Minibinder design against phosphopantetheine adenylyltransferase

The target is phosphopantetheine adenylyltransferase, an enzyme of coenzyme A biosynthesis, from Streptococcus equi subsp. zooepidemicus. The site combines aromatic and aliphatic side chains on a helix with neighbouring strands and polar loops. Every structure here is a prediction, and every binding outcome is inferred from those structures without measurement.

Target sequence: MSGKIGLYTGSFDPVTNGHMDMIKRASHLFEHVYVGIFNNPNKQGFFTFELRAQMLREAVCALPNVTVVSAEHGLAVDLARELSVTHLIRGLRNTADFDYEAGLEYFNHRLAPEIETIYLMATHDLQPISSSRIRELIAFRAPITGLVPQAVINQVEKMNENNKKI

Starting binder, 75 residues: MSLGKASLKEQKKVRKELLERAEEAVRKYKATSSEKERRKIARKLAGLYPIFYYIFYGIDLDEEEARELAREALQ

Predicted complex (target, then binder):
């Protein structure tokens, strides 16, 4: 879409193939897509902020119109304004997400009425994938192949090699 | 004033409104003896956390995380 700039945000702890599906599909719809990673000041992540950003950049490096941006604090709409973003990009996994997303859109519209929010329905096979589930699988040393980008797999393998085997 | 400054004023209003809704939910939860009403309030409170976290931190909480936060607030 000519002149349309998208922003897709999250904690990406870690980035998943669900996130990648959204980013790839958005990259075909927008002239440019920013992927915004935010540090949560109230909660330490499973991966450090630096590792999350690194894995995300590696995961999207082949997408020429996608740029990873990081913010230490602030609102998603403030970052969008700084980047001249025209649209916020959100994923929908199920019907329960719709009610939540309508409430969220209400407040985003109040904060930045010039920025439109668009929604992409999650691909059926990717709907169960969340960072929370991935973190659980990592903790149990269960397979994560097919659920996350190779950058995440590589980092987890490094972590497992540094730990004693049981 | 720049466009960003007008945005900052609205940001403070939204933050205050969300916090007040959460505080009101906690008060109503503690004031009622109805378990049916308590479950309703807990679900409403759990819905506020994902909105707050996305708007102010850019973080998508999942349902389990949101329920955990609501449960802690209602203790």

At the start, the binder's first helix lays Val14 and Leu18 against target Phe107, while its Glu10 and Glu17 pair with target Arg110. Its second helix covers target Tyr100, Leu104 and Leu75, and a loop and third helix reach target Asn40 and Lys43. Each step changes binder residues in the incumbent, the best design so far, and is judged against it.

Step 1 tries Gln11→Ile/Ile55→Arg. Gln11, in the first helix, touches target Leu75 and Leu111 and hydrogen-bonds to Asp78; Ile55, in the second, rests on target Leu104 and Phe107. Predicted affinity decreases, and the starting design stays. No reliable pose emerges, but a charge forced among nonpolar side chains and a lost hydrogen bond are both plausible costs.

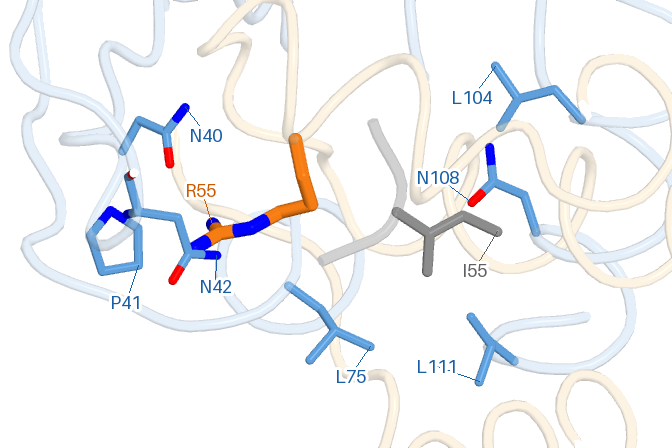
Ile55→Arg overlaid on the earlier pose near target Leu75, Leu104 and Leu111, with the old side chain gray, the new orange and target residues blue. In every panel, a dashed line is a polar contact in that particular model; the text follows the consensus of the predictions, so the two can differ.

Step 2 makes Phe56→Val/Gly58→Ser. Second-helix Phe56 lies against target Leu75, and Gly58, in the binder's loop, grazes target Ser11 and Phe38. The variant is expected to be a weaker binder. Its placement is uncertain, so reduced cover of Leu75 or a cramped loop can only be suspected.

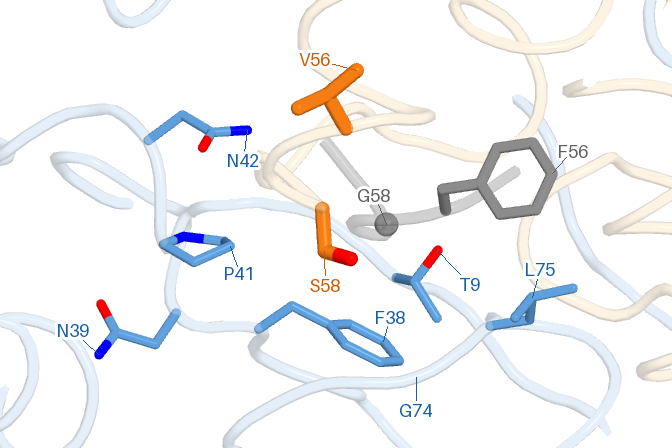
Phe56→Val/Gly58→Ser overlaid on the earlier pose near target Phe38 and Leu75.

Step 3 is Arg21→Lys/Phe56→Lys. First-helix Arg21 only brushes target Phe107, while Phe56 meets target Leu75. Predicted affinity decreases again, with no dependable pose. Both replacements of Phe56 remove its ring, which may matter, though neither is tested alone.

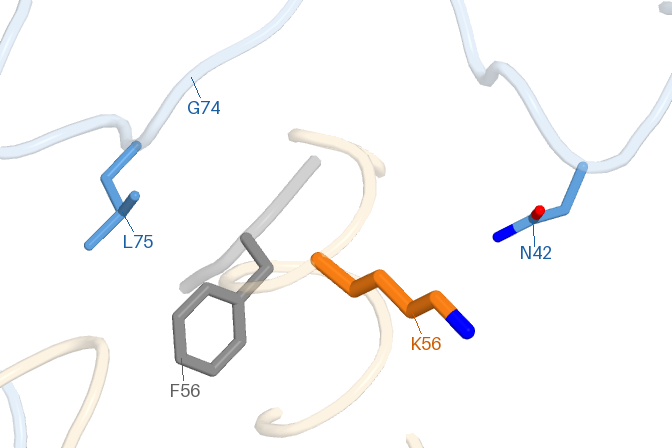
Phe56→Lys overlaid on the earlier pose near target Asn42, Gly74 and Leu75.

Step 4 combines Ala22→Met/Arg38→Lys/Pro50→Phe. Only Pro50, in the second helix, has a steady partner, target Tyr100. Predicted affinity increases greatly, and all three changes enter the incumbent. Phe50 spans target Tyr100, Glu101 and Leu104; binder Ile55 gains target Leu111, while binder Ile51 loses Tyr100. Met22 and Lys38 make no lasting contact. The likeliest explanation, though not isolated, is that phenylalanine fills more of this surface while removing a proline that strains the helix.

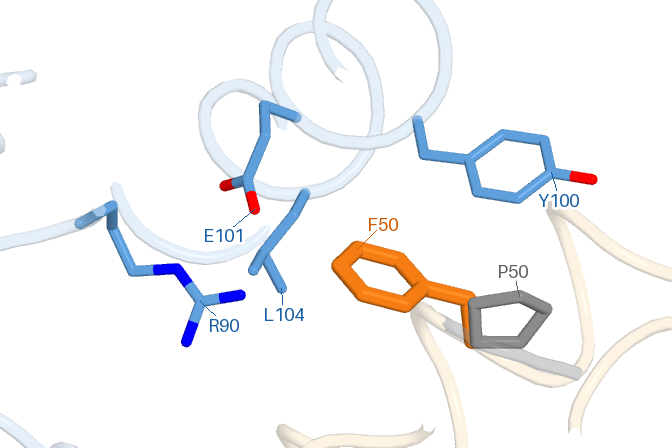
Pro50→Phe with target Arg90, Tyr100, Glu101 and Leu104.

Step 5 tests Arg21→Glu/Arg43→Leu/Gly47→Asp. Arg21 skims target Phe107, and second-helix Arg43 and Gly47 skim target Tyr100. A weaker binder is expected. Asp47 now presses on Tyr100 and Leu43 has no steady contact. Binder Phe50 loses target Glu101 and Leu104, and binder Glu17 loses Phe107. The aspartate may disturb the aromatic packing by more than a new salt bridge, from binder Asp62 to target Arg135, repays.

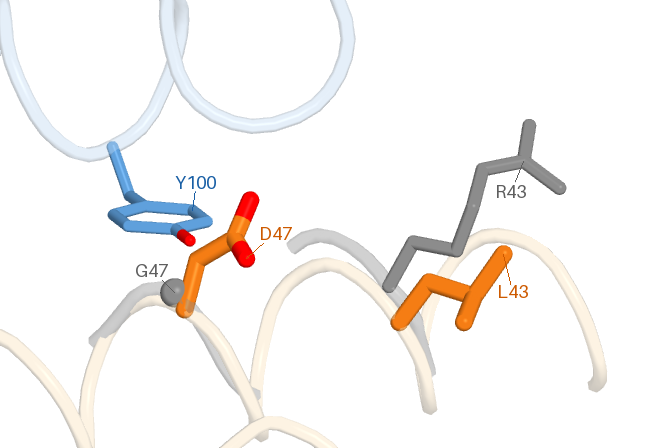
Arg43→Leu/Gly47→Asp with target Tyr100.

Step 6 introduces Lys13→Arg/Val14→Leu/Asp62→Glu. Lys13 lightly touches target Arg110, Val14 sits on target Phe107 and Leu111, and the binder loop's Asp62 hydrogen-bonds to target Ser132. Predicted affinity decreases sharply. Glu62 adds bonds to the backbone of target Ser131 and Ser132, but Arg13 puts positive charge beside Arg110, Leu14 reaches that same arginine, and binder Glu17 loses Phe107. Repulsion or crowding along the first helix is the probable cost.

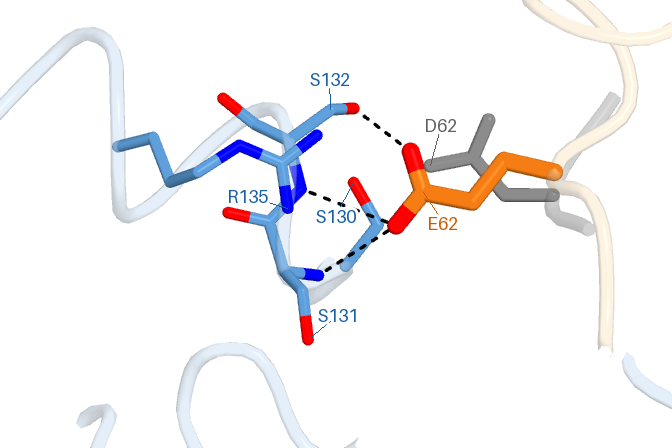
Asp62→Glu with target Ser130, Ser131, Ser132 and Arg135.

Step 7 makes Ile59→Phe/Glu65→Asp. Ile59, in the loop, contacts target Asn40; third-helix Glu65 pairs with target Lys43 and Arg135. This is expected to be a weaker binder. Phe59 finds no additional partner, and the shorter Asp65 holds only Lys43, with binder Asp62 taking up Arg135. Binder Phe50 also loses target Leu104, which may contribute.

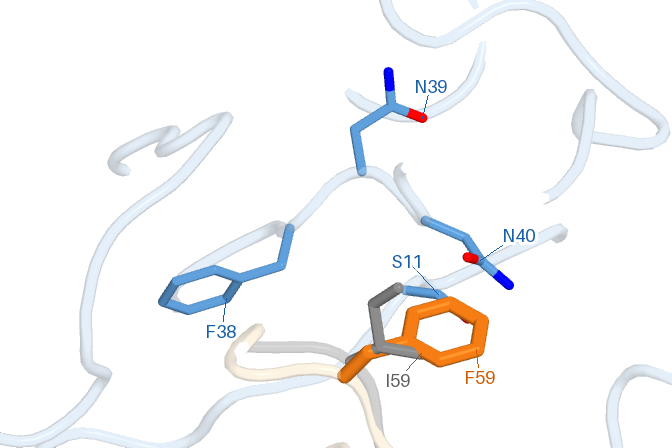
Ile59→Phe with target Ser11, Phe38, Asn39 and Asn40.

Step 8 tries Glu17→Gln/Asp62→Ser. Glu17 touches target Phe107 and forms a salt bridge with Arg110, while Asp62 bonds to target Ser132. The result is a decrease in predicted affinity. Gln17 keeps the packing but offers Arg110 only a neutral hydrogen bond, Ser62 has no steady partner, and binder Glu63 approaches the like-charged target Asp97. Either removed carboxylate could matter.

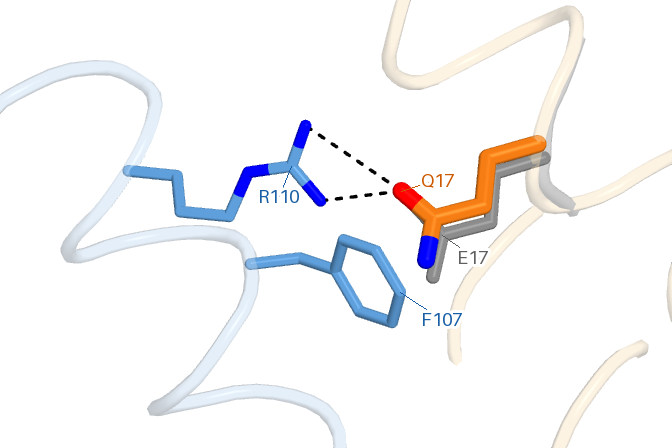
Glu17→Gln with target Phe107 and Arg110.

Step 9 is Ala6→Asn/Arg21→Leu/Ile55→His. First-helix Ala6 meets target Leu111 through packing and a backbone hydrogen bond, Arg21 grazes target Phe107, and Ile55 nestles among target Leu75, Leu104, Phe107 and Leu111. A much weaker binder is expected. Asn6 and Leu21 lack steady contacts, His55 trades Leu75 for target Asn108, and binder Tyr54 loses its bond to target Thr9. A polar ring probably suits this leucine-rich patch poorly, though the loss at position 6 may share the blame.

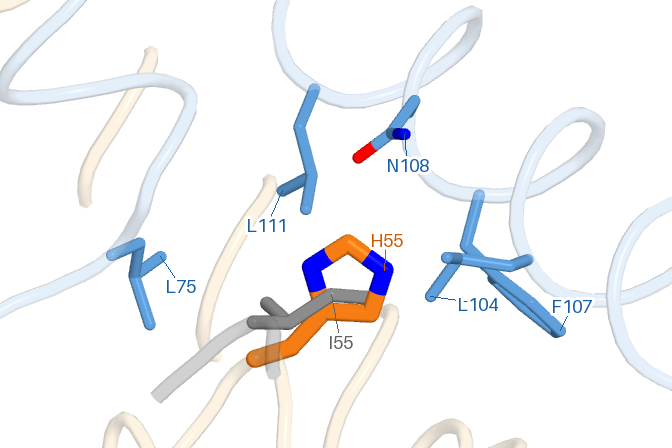
Ile55→His with target Leu75, Leu104, Phe107, Asn108 and Leu111.

Step 10 combines Ala6→Tyr/Gly47→Phe/Phe50→Val. Ala6 holds target Leu111, Gly47 brushes target Tyr100, and Phe50 covers target Tyr100, Glu101 and Leu104. Predicted affinity decreases steeply. Phe47 reaches Tyr100, but Tyr6 and Val50 disengage and the binder shifts, gaining contacts with target loops while its Tyr54 loses target Thr9. A ring at 47 apparently cannot make up for the losses at 6 and 50.

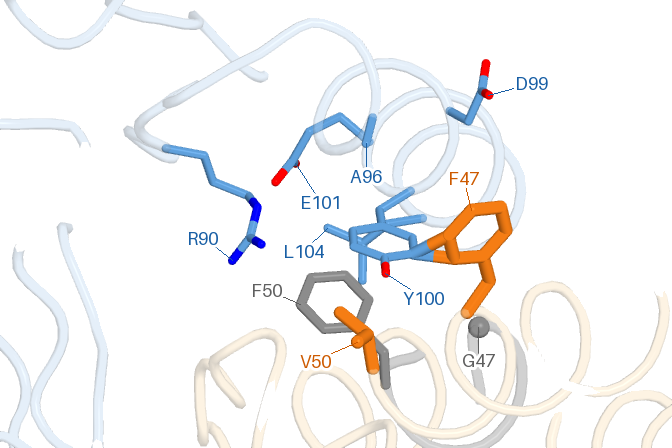
Gly47→Phe/Phe50→Val with target Tyr100, Glu101 and Leu104.

Step 11 tests Ala6→Gly/Arg21→Leu/Phe56→Ile. The old residues meet target Leu111, Phe107 (faintly) and Leu75, respectively. The variant is expected to be a weaker binder. Gly6 loses its hold, Ile56 scarcely reaches Leu75, and Leu21 remains marginal. Thinner packing on the two target leucines is a likely cause, and glycine may also loosen the helix.

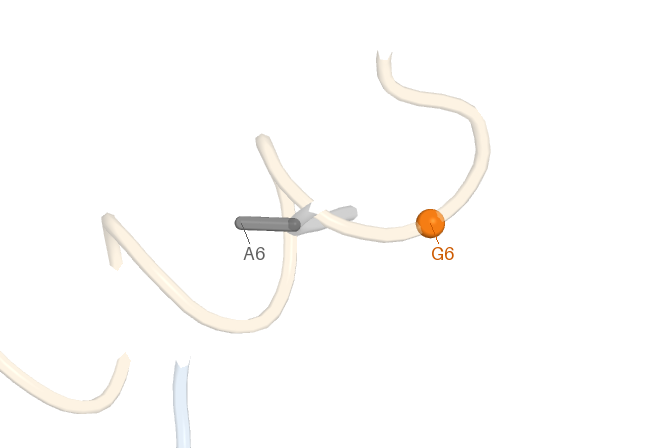
Ala6→Gly with the old binder overlaid on the new pose and no target residue near enough to draw.

Step 12 makes Gln11→Tyr/Ile55→Val. Both old residues touch target Leu75, and Ile55 also meets target Leu104, Phe107 and Leu111. Predicted affinity decreases. Tyr11 retains Leu75, whereas Val55 makes only glancing contacts. Valine is one carbon smaller, suggesting that this patch needs reach as well as nonpolar character.

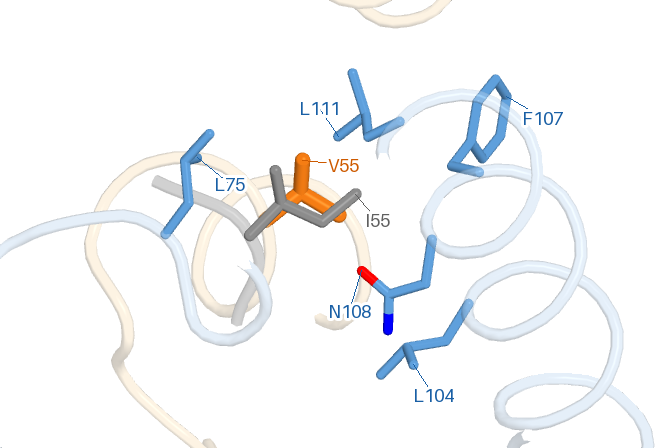
Ile55→Val with target Leu75, Leu104, Phe107 and Leu111.

Step 13 introduces Gln11→Leu/Tyr54→Glu. Gln11 touches target Leu75; second-helix Tyr54 bonds to target Thr9 and lies against Ala76, Arg90 and Leu104. Predicted affinity is essentially unchanged, so the incumbent stays. Glu54 keeps Leu104 and forms a salt bridge with Arg90, Leu11 adds target Leu111, and binder Ile59 gains target Lys43. These gains may offset the missing tyrosine.

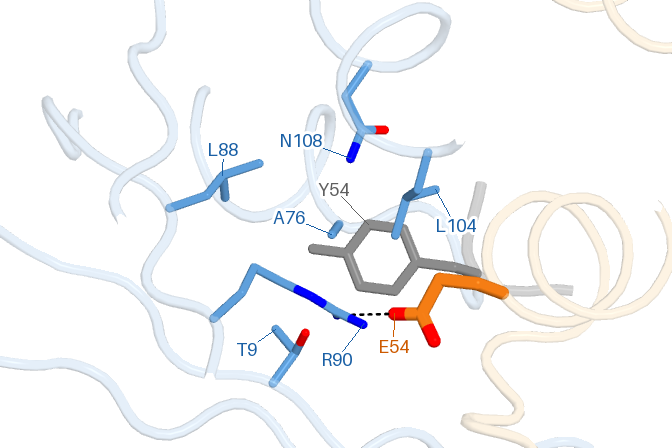
Tyr54→Glu with target Thr9, Ala76, Arg90 and Leu104.

Step 14 tries Leu18→Met/Leu61→Ile. Leu18 rests on target Phe107, and Leu61, in the loop, just reaches target Lys43. A weaker binder is expected. Met18 still meets Phe107, and Ile61 has no steady contact. Such small differences do not clearly explain the result.

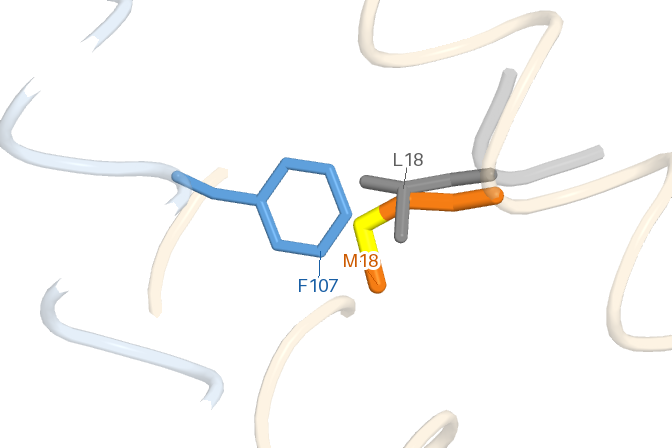
Leu18→Met with target Phe107.

Step 15 is Glu10→Trp/Arg43→Leu/Tyr57→Thr. Glu10 pairs with target Arg110, Arg43 skims target Tyr100, and second-helix Tyr57 brushes target Phe38 and Asn40. There is a large decrease in predicted affinity. The complex cannot be modelled with confidence; tryptophan cannot form the salt bridge, but its share of the loss is unknown.

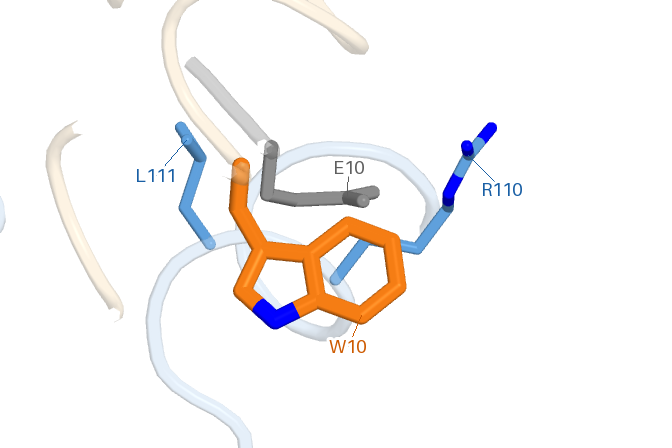
Glu10→Trp with target Arg110 and Leu111.

Step 16 makes Asp62→Glu/Glu63→Gly. Asp62 bonds to target Ser132, while third-helix Glu63 has no steady partner. Predicted affinity increases, and both changes join the incumbent. Glu62 keeps that bond and adds the backbone of target Ser131 and Ser132, and Gly63 grazes target Asp97 and Tyr100. Binder Arg43 now engages target Ala96 and Tyr100, and the backbone of binder Tyr57 bonds to target Asn40. Longer reach at 62 and one less acid near Asp97 may both help. Glu62 makes the same bonds in step 6, suggesting that its companion changes cause the loss there.

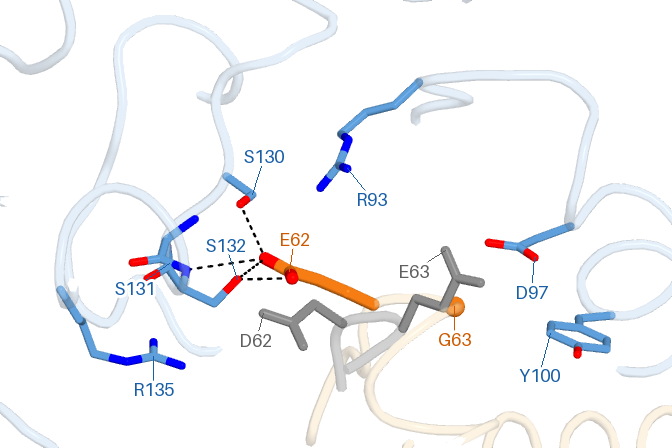
Asp62→Glu/Glu63→Gly with target Asp97, Tyr100, Ser131 and Ser132.

Step 17 tests Phe50→Trp/Tyr54→Gln. Phe50 covers target Tyr100, Glu101 and Leu104; Tyr54 engages target Thr9, Ala76, Arg90 and Leu104. This is expected to be a weaker binder. Trp50 keeps the same partners, but Gln54 retains only Leu104, and binder Arg43 loses target Ala96, Asp99 and Tyr100. Unlike the earlier glutamate, glutamine cannot compensate with a salt bridge, and the bulkier tryptophan may also unsettle Arg43.

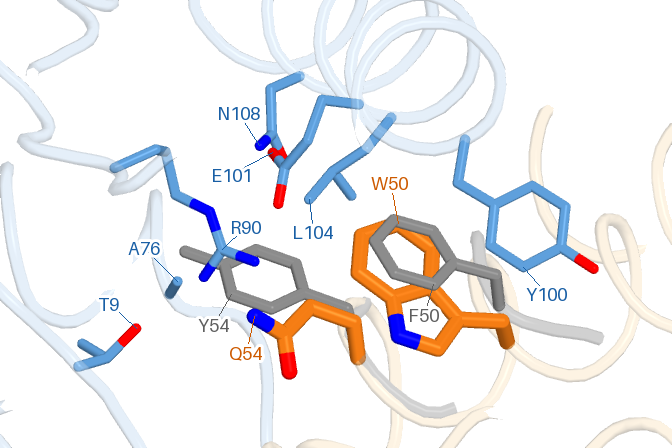
Phe50→Trp/Tyr54→Gln with target Thr9, Arg90, Tyr100 and Leu104.

Step 18 combines Leu3→Lys/Gln11→Val/Ala73→Val. Leu3 and Ala73, near the binder's ends, lack steady contacts; in this incumbent Gln11 touches target Leu75 and Leu111 and bonds to Asp78. Predicted affinity holds about level, and the changes are not kept. Val11 retains only Leu75, while binder Lys5 and Ala6 take up Asp78. That may balance the losses, which include binder Tyr54 leaving target Arg90 and binder Ile55 leaving Leu75.

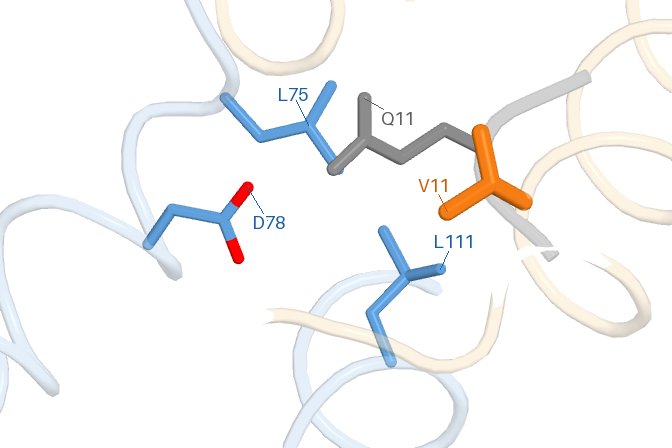
Gln11→Val with target Leu75, Asp78 and Leu111.

The best design is the incumbent from step 16, carrying Ala22→Met/Arg38→Lys/Pro50→Phe/Asp62→Glu/Glu63→Gly. Its interface is confidently modelled, and it is expected to be a much stronger binder than the start.

Final sequence: MSLGKASLKEQKKVRKELLERMEEAVRKYKATSSEKEKRKIARKLAGLYFIFYYIFYGIDLEGEEARELAREALQ

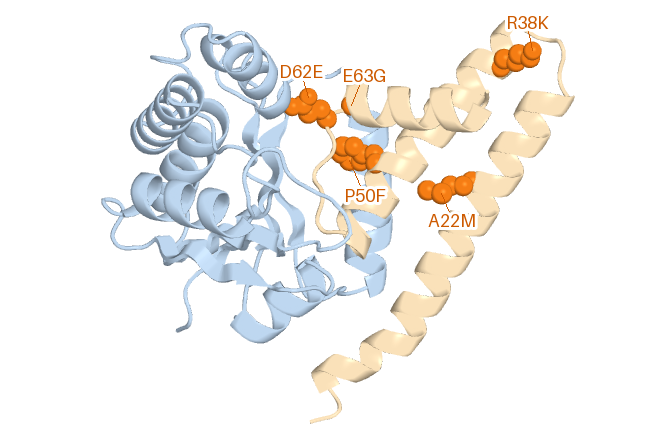
The final complex, with the target pale blue, the binder pale orange and side chains that differ from the start as orange spheres.

The predictions favor a binder that covers the target's nonpolar stretch of Tyr100, Leu104, Phe107 and Leu111, along with Leu75. On the binder, that means an aromatic ring at 50, with phenylalanine best supported, isoleucines at 51 and 55, and retention of Ala6, Val14, Leu18 and Phe56. Binder position 54 suits tyrosine, or possibly a glutamate paired with target Arg90, while position 11 appears fairly tolerant.

Around this core, the predictions favor binder acids at 10 and 17 for target Arg110, at 60 for target Arg90 and at 65 for target Arg135. They also favor binder Glu62, together with Gly63, reaching target Ser131 and Ser132, and binder Arg43 and Arg67 facing target Asp99 and Asp97. Because changes come in groups, single-residue lessons remain inferences, but the models argue against polar or smaller side chains at 55, a small one at 50, added bulk at 47, and crowding or extra positive charge beside target Arg110.